# A nanobody against a DUF7660 protein

The starting design is a nanobody (VHH) that sets all three CDR loops against a largely helical surface of a DUF7660 domain-containing protein from Flavobacterium magnum.

Target sequence: MDTRIEATKNIRTRQDFIVFLNELLLEYRANGPEWENNNLENFLSALADCAEGIDGFYANTQPQMNAEEASWKIFADILMSARIYE

Starting design: QVQLQESGGGLVQAGGSLRLSCAASERDENTLGIGWFRQAPGREREFLAQITRILGSTYYAESVKDRTTISRDNAKNTVYLEMNNLNADDTGIYFCAALVLGEGFTLEEYKYWGQGTQVTVSS

In silico complex, binder last:
Amino acid sequence: MDTRIEATKNIRTRQDFIVFLNELLLEYRANGPEWENNNLENFLSALADCAEGIDGFYANTQPQMNAEEASWKIFADILMSARIYE
Amino acid sequence: QVQLQESGGGLVQAGGSLRLSCAASERDENTLGIGWFRQAPGREREFLAQITRILGSTYYAESVKDRTTISRDNAKNTVYLEMNNLNADDTGIYFCAALVLGEGFTLEEYKYWGQGTQVTVSS
């Protein structure tokens, strides 16, 4: 089950995104070694790959989402995916 | 600004369970989550558990993690604390508190606190 859909469904504003980023920081402090991409190089590489593939992810899970229209939710989804992208 | 109200305290027999509710009557855009604490007389306030607002991540103090669950119901703006297998050392005032972003986004702190609810464990 991919919990990213539920976690980010209500991220709409810049403030929502700021709170989200700080929650990611808390997760990293608590469980960072469990992230697949737990160093800067791997995380940046995963971000690029996740951004490239997010349209396919939405087509399968949230077809109403348009990956070509930048939003705080899409940025959050890419960040969430990058933690565990292989 | 967040206003918090705890409920569910009272007298509990040893070996029993507590289930507390923390209702928020207002929201603050800077709120990261809700934590539960307790305080016995003459002792420092002790962190028990925390649940975050967006991700719903849970964090527990090691001393209670094997018998404690924090959860939330976003529709009711309510966070719950359940703790099982109570003993006399669990007696105290239980508080919920809102974790908020500090100034400059470099510090977070438990800024808003409820009034507390007394839990007393009888032997």

In CDR2, T52 and the backbone of residues 53 to 55 hydrogen-bond to target E23, while I54 and L55 cover nearby hydrophobic side chains. CDR1 meets target Q15 and V19, and CDR3 reaches target N22 and R29.

Numbering is sequential along each chain, and residues belong to the binder unless marked as the target's. All structures and binding effects here are computed, not measured.

## 1. T106G

What does trimming this CDR3 residue do? The variant is more likely to bind, by the model, and becomes the running best. Threonine has no lasting contact and glycine only grazes target N22, so the benefit may come from backbone freedom.

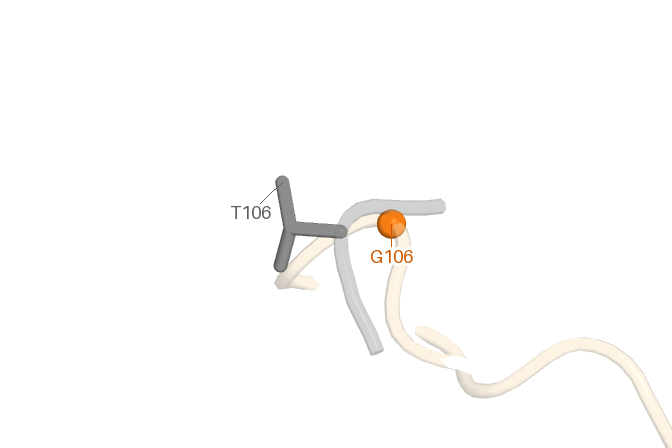
T106G, with no target residue near enough to draw; close-ups show old side chains gray, new ones orange and target residues blue. Only one of the repeated predictions is pictured each time, with dashes for its possible hydrogen bonds; only those that persist from model to model count as bonds in the text.

## 2. N30K+L32N+T52I+E108T

What if all three loops change? Predicted binding becomes far less likely, with no reliable pose. The original residues engage target Q15, V19, N22, E23 and R29, so several supports may fail together. Isoleucine, for instance, lacks the hydroxyl that T52 offers target E23.

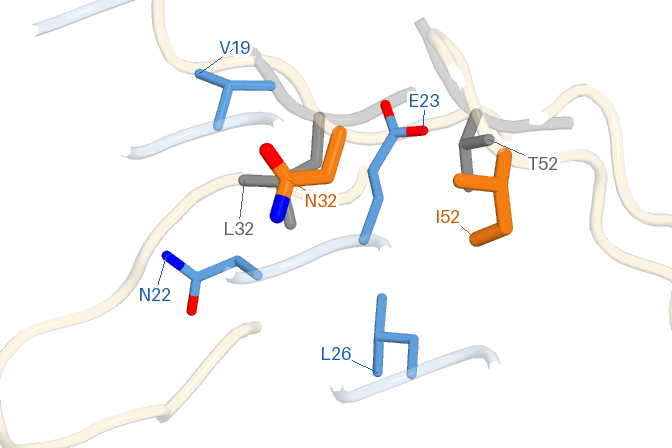
L32N+T52I beside target V19, N22, E23 and L26.

## 3. G56S+S57Y+Y59F+L101V

How does this mostly CDR2 combination fare? The model rates it less likely to bind. Y57 trades serine's hydrogen bonds to target R4 and E27 for one to target N31. F59 lacks the hydroxyl that bonds to target E27's backbone and loses steady contact. Poorer polar pairing may contribute.

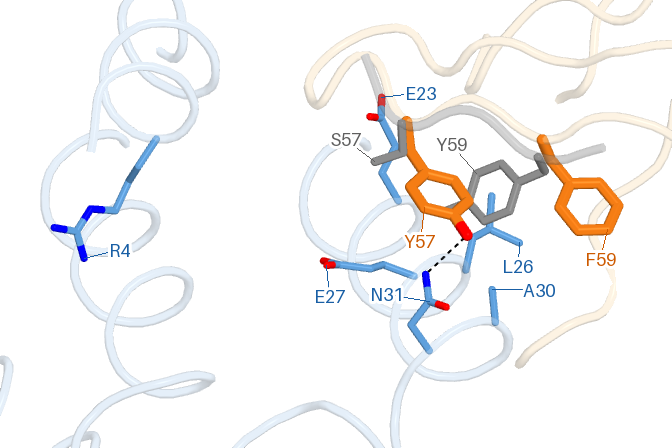
S57Y+Y59F near target R4, L26, E27, A30 and N31.

## 4. R53I+I54K+L55I+S57T

What comes of reworking CDR2's center? This variant is more likely to bind in the model and becomes the running best. K54 reaches target A7 instead of I11, its long hydrocarbon stem presumably suiting target V19 and F20. I55 adds contact with target E27, T57 keeps a hydrogen bond there, and framework N74 gains one to target E6. No substitution can be credited alone.

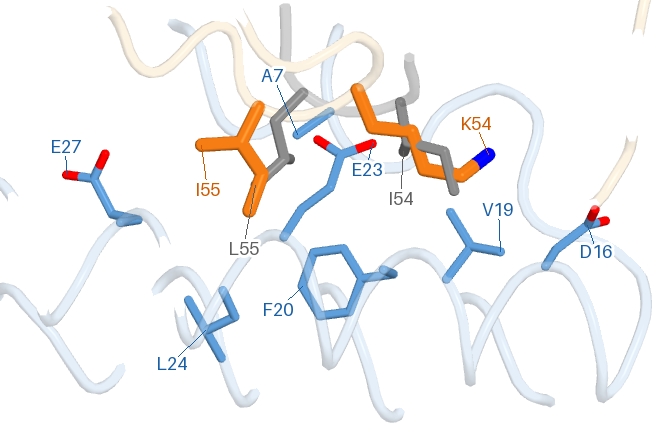
I54K+L55I against target A7, V19, F20, E23, L24 and E27.

## 5. E29Q

Does the charge at position 29 matter? Modelled binding is about as likely without it, so the running best stays. Glutamine rests against target Q15, which glutamate only brushes, while a hydrogen bond from G106's backbone to target N22 disappears.

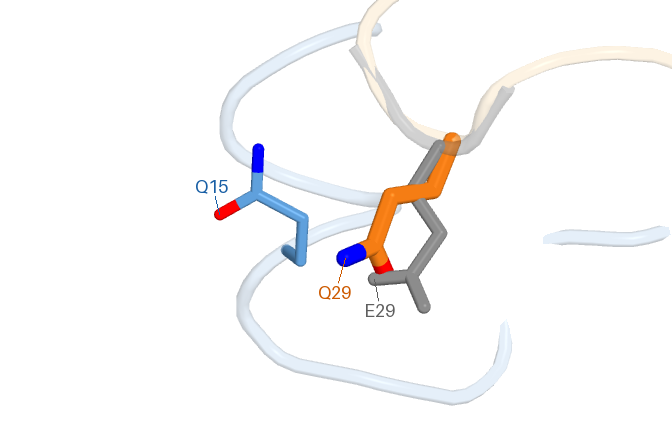
E29Q beside target Q15.

## 6. L101G

What happens without this leucine's side chain? The prediction hardly moves, and L101 is kept. Contact with target N22 is lost, but K54 gains target I11 and D16, perhaps compensating.

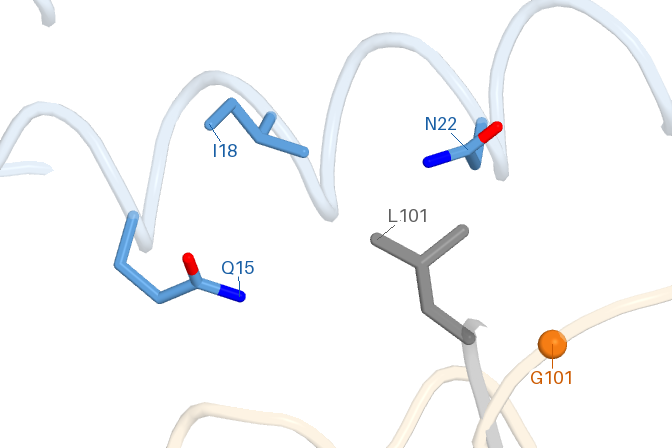
L101G near target Q15, I18 and N22.

## 7. N30M+T52S+I55L+L99F

How do these uncharged swaps play out? By the model, the variant is far less likely to bind. M30 loses the hydrogen bond to target Q15, yet S52 still bonds to target E23, L55 adds target A7, and F99 leans on target L26. The contacts do not explain so large a drop.

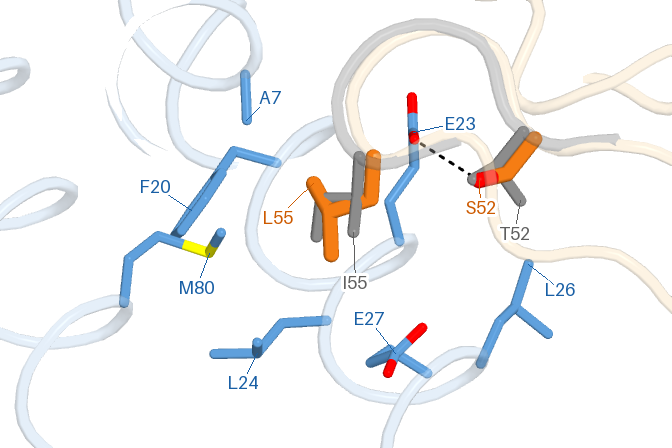
T52S+I55L among target A7, F20, E23, L24 and M80.

## 8. N30H

What does histidine do at position 30? It leaves predicted binding about as likely and is not carried forward. Asparagine's hydrogen bond to target Q15 gives way to light contact, but E29's backbone bonds there instead, possibly covering the loss.

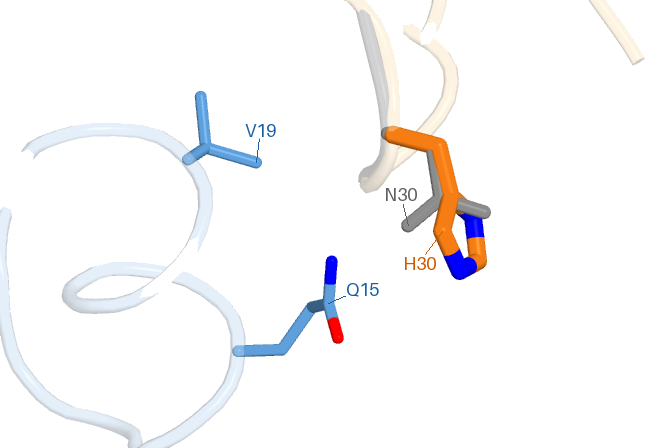
N30H beside target Q15 and V19.

## 9. T31I+I53R+I55L+G106T

What if T31I accompanies three returns to starting residues? Binding is computed to be far less likely. Restoring T106 undoes an earlier gain, and E29 now lies near target D16, where like charges may repel. Contacts at 31, 53 and 55 change little.

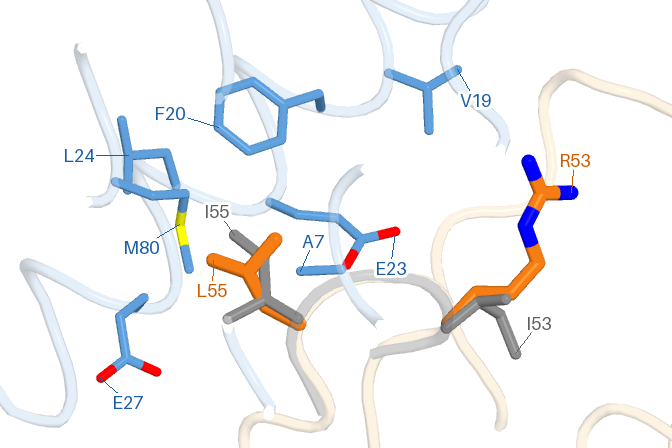
I53R+I55L near target V19, F20, E23, L24 and M80.

## 10. L32V

Does a shorter side chain at 32 make a difference? The model finds it about equally likely to bind, and the running best stands. Valine sits against target E23 instead of V19 and N22, suggesting some latitude for aliphatic residues here.

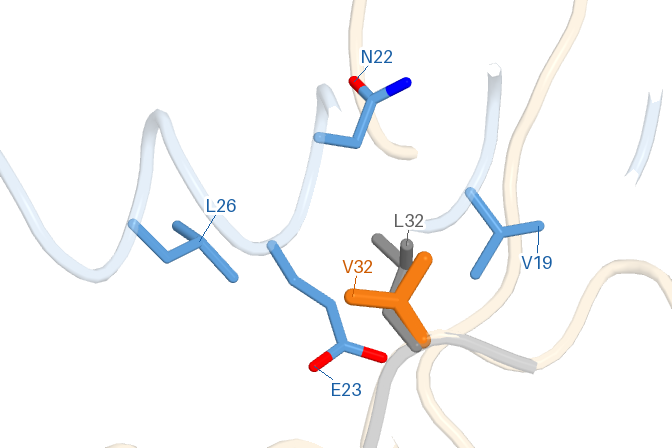
L32V beside target V19, N22, E23 and L26.

## 11. T52R+I53V+L101R+G106A

What follows when arginines enter CDR2 and CDR3? The variant is far less likely to bind, by the model. R52 forms a salt bridge with target E23, but the pose shifts, CDR1 loses contacts with target Q15, V19 and N22, and residues 53, 101 and 106 disengage. Arginine may be too long for position 52.

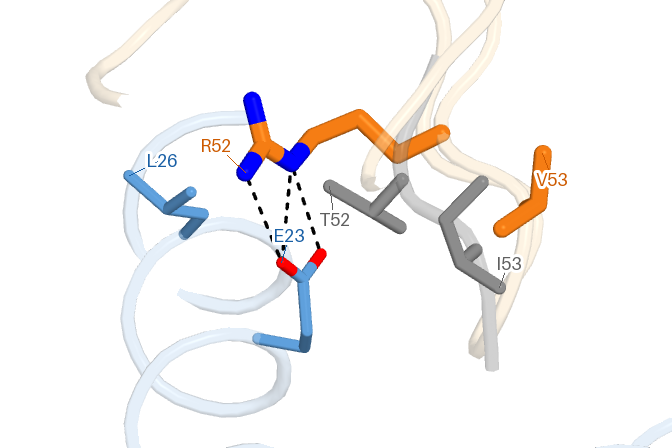
T52R+I53V near target E23 and L26.

## 12. G106R

And arginine alone at 106? The computed likelihood of binding is essentially unchanged, and glycine stays. R106 makes no stable contact, so glycine's backbone hydrogen bond to target N22 appears dispensable.

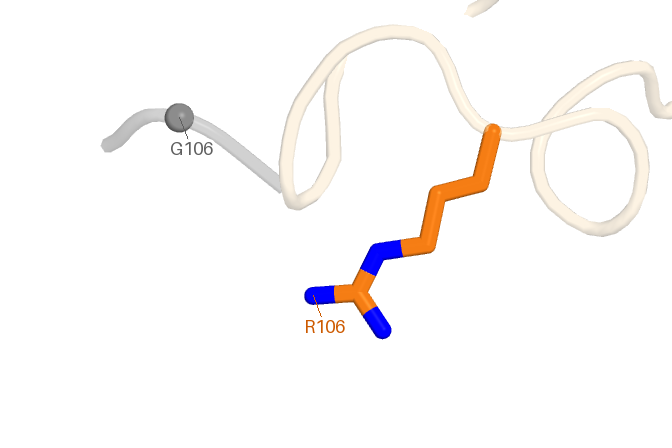
G106R, with the old binder laid onto the new pose and no target residue near enough to draw.

## 13. L32W+T52S+I53V+I55L

How does tryptophan combine with conservative CDR2 substitutions? Binding becomes far less likely in the model, which cannot place the nanobody confidently. Tryptophan may crowd leucine's spot beside target V19 and N22, though T52S+I55L also appears in variant 7.

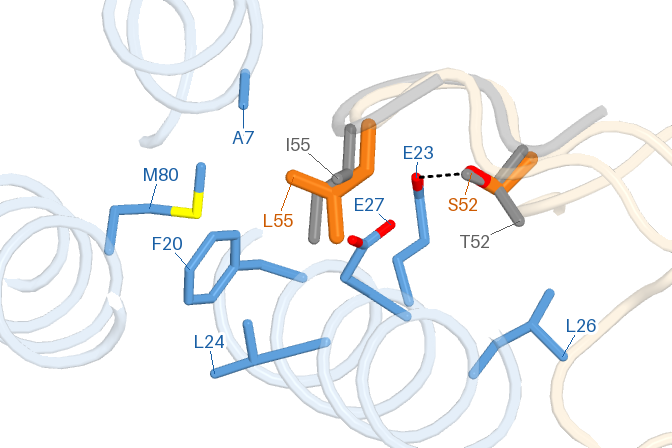
T52S+I55L with target F20, E23, L24, L26 and M80.

## 14. E29R+T31I+K54I+G106T

What if CDR1 changes while 54 and 106 revert? The result is predicted to be less likely to bind. R29 and I31 remain peripheral, I54 loses target A7, and N74's hydrogen bond to target E6 goes. Those losses or the return of T106 could be responsible.

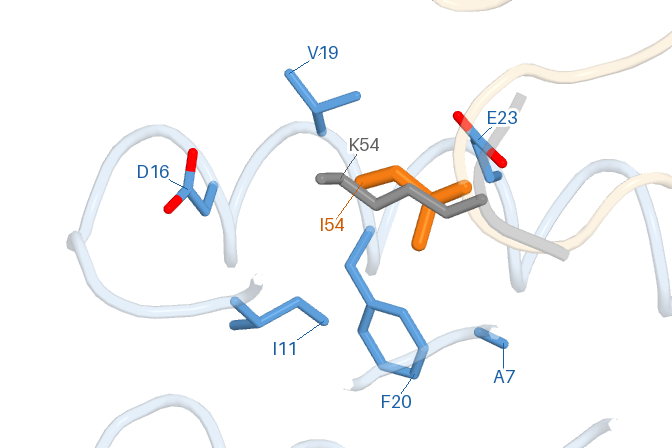
K54I near target A7, V19, F20 and E23.

## 15. N30L+I55G+G56Y+F105W

What does redistributing bulk across the loops do? Modelled binding is far less likely, and no dependable pose emerges. Glycine removes the side chain covering target F20, L24 and M80, a plausible cost, while the larger Y56 and W105 may not fit.

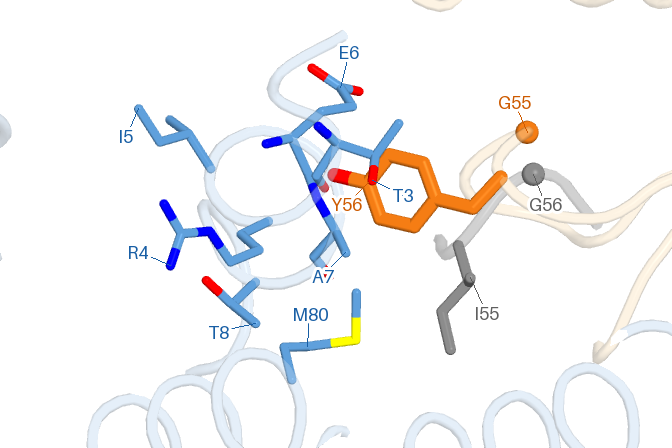
I55G+G56Y laid onto the earlier design's pose, near target R4, E6, A7 and M80.

## 16. T52V+K54P+L99V+F105Y

How does a set with proline in CDR2 fare? The model judges it far less likely to bind and leaves its placement uncertain. Valine lacks threonine's hydroxyl and proline lacks a backbone NH, so both could disrupt hydrogen bonding to target E23.

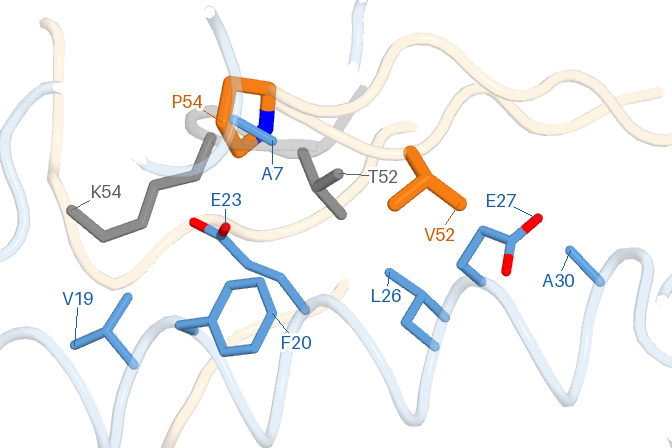
T52V+K54P around target V19, F20, E23 and L26.

## 17. K54I+F105D+E109K+K111T

What about rearranging charges? This variant is less likely to bind, according to the model. Aspartate gives up phenylalanine's contact with target N22 and L25, and the links to target A7 and E6 again vanish with K54I present. Either loss may matter; positions 109 and 111 have no steady contact before or after.

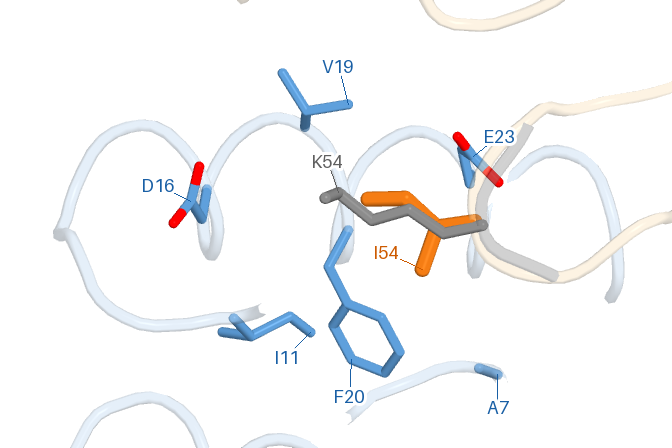
K54I beside target A7, I11, V19, F20 and E23.

## 18. T31L+L32V+L107T+E108Q

What happens when CDR1 and CDR3 change together? Predicted binding becomes more likely, making this the running best. Q108 exchanges a salt bridge with target R29 for a hydrogen bond to target N22 and contact with target L26. L31, V32 and T107 touch only lightly, while K54 gains target I11 and L101 gains target V19. Together, these gains may outweigh the lost charge pair.

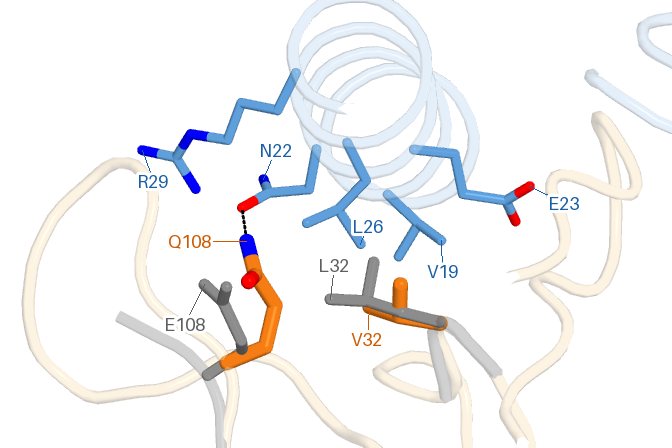
L32V+E108Q near target V19, N22, L26 and R29.

## What this target wants from a binder

The best design overall combines variants 1, 4 and 18. By the model, it is far more likely to bind than the start, and its interface is confidently predicted.

Final sequence: QVQLQESGGGLVQAGGSLRLSCAASERDENLVGIGWFRQAPGREREFLAQITIKIGTTYYAESVKDRTTISRDNAKNTVYLEMNNLNADDTGIYFCAALVLGEGFGTQEYKYWGQGTQVTVSS

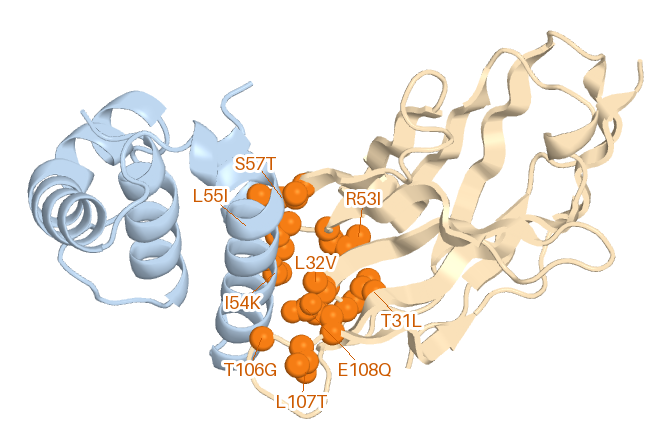
The final complex, with the target pale blue, the binder pale orange and side chains that differ from the start as orange spheres.

The predictions favor a CDR2 that surrounds target E23 with hydrogen bonds from threonine at 52 and the backbone of 54 and 55. They favor long-stemmed K54 across target A7, I11, V19 and F20, branched hydrophobic I55 against target F20, L24 and M80, and a small hydroxyl side chain at 57 for target E27.

Around that core, neutral amides at 30, 74 and 108 pair with target Q15, E6 and N22, respectively. Position 106 does better with glycine than threonine, though arginine is tolerated, as are the single substitutions tried at 29, 30, 32 and 101.

The predictions disfavor combinations that replace T52, K54, I55 or F105, or put asparagine or tryptophan at 32. Because those substitutions come in groups, their individual costs remain uncertain.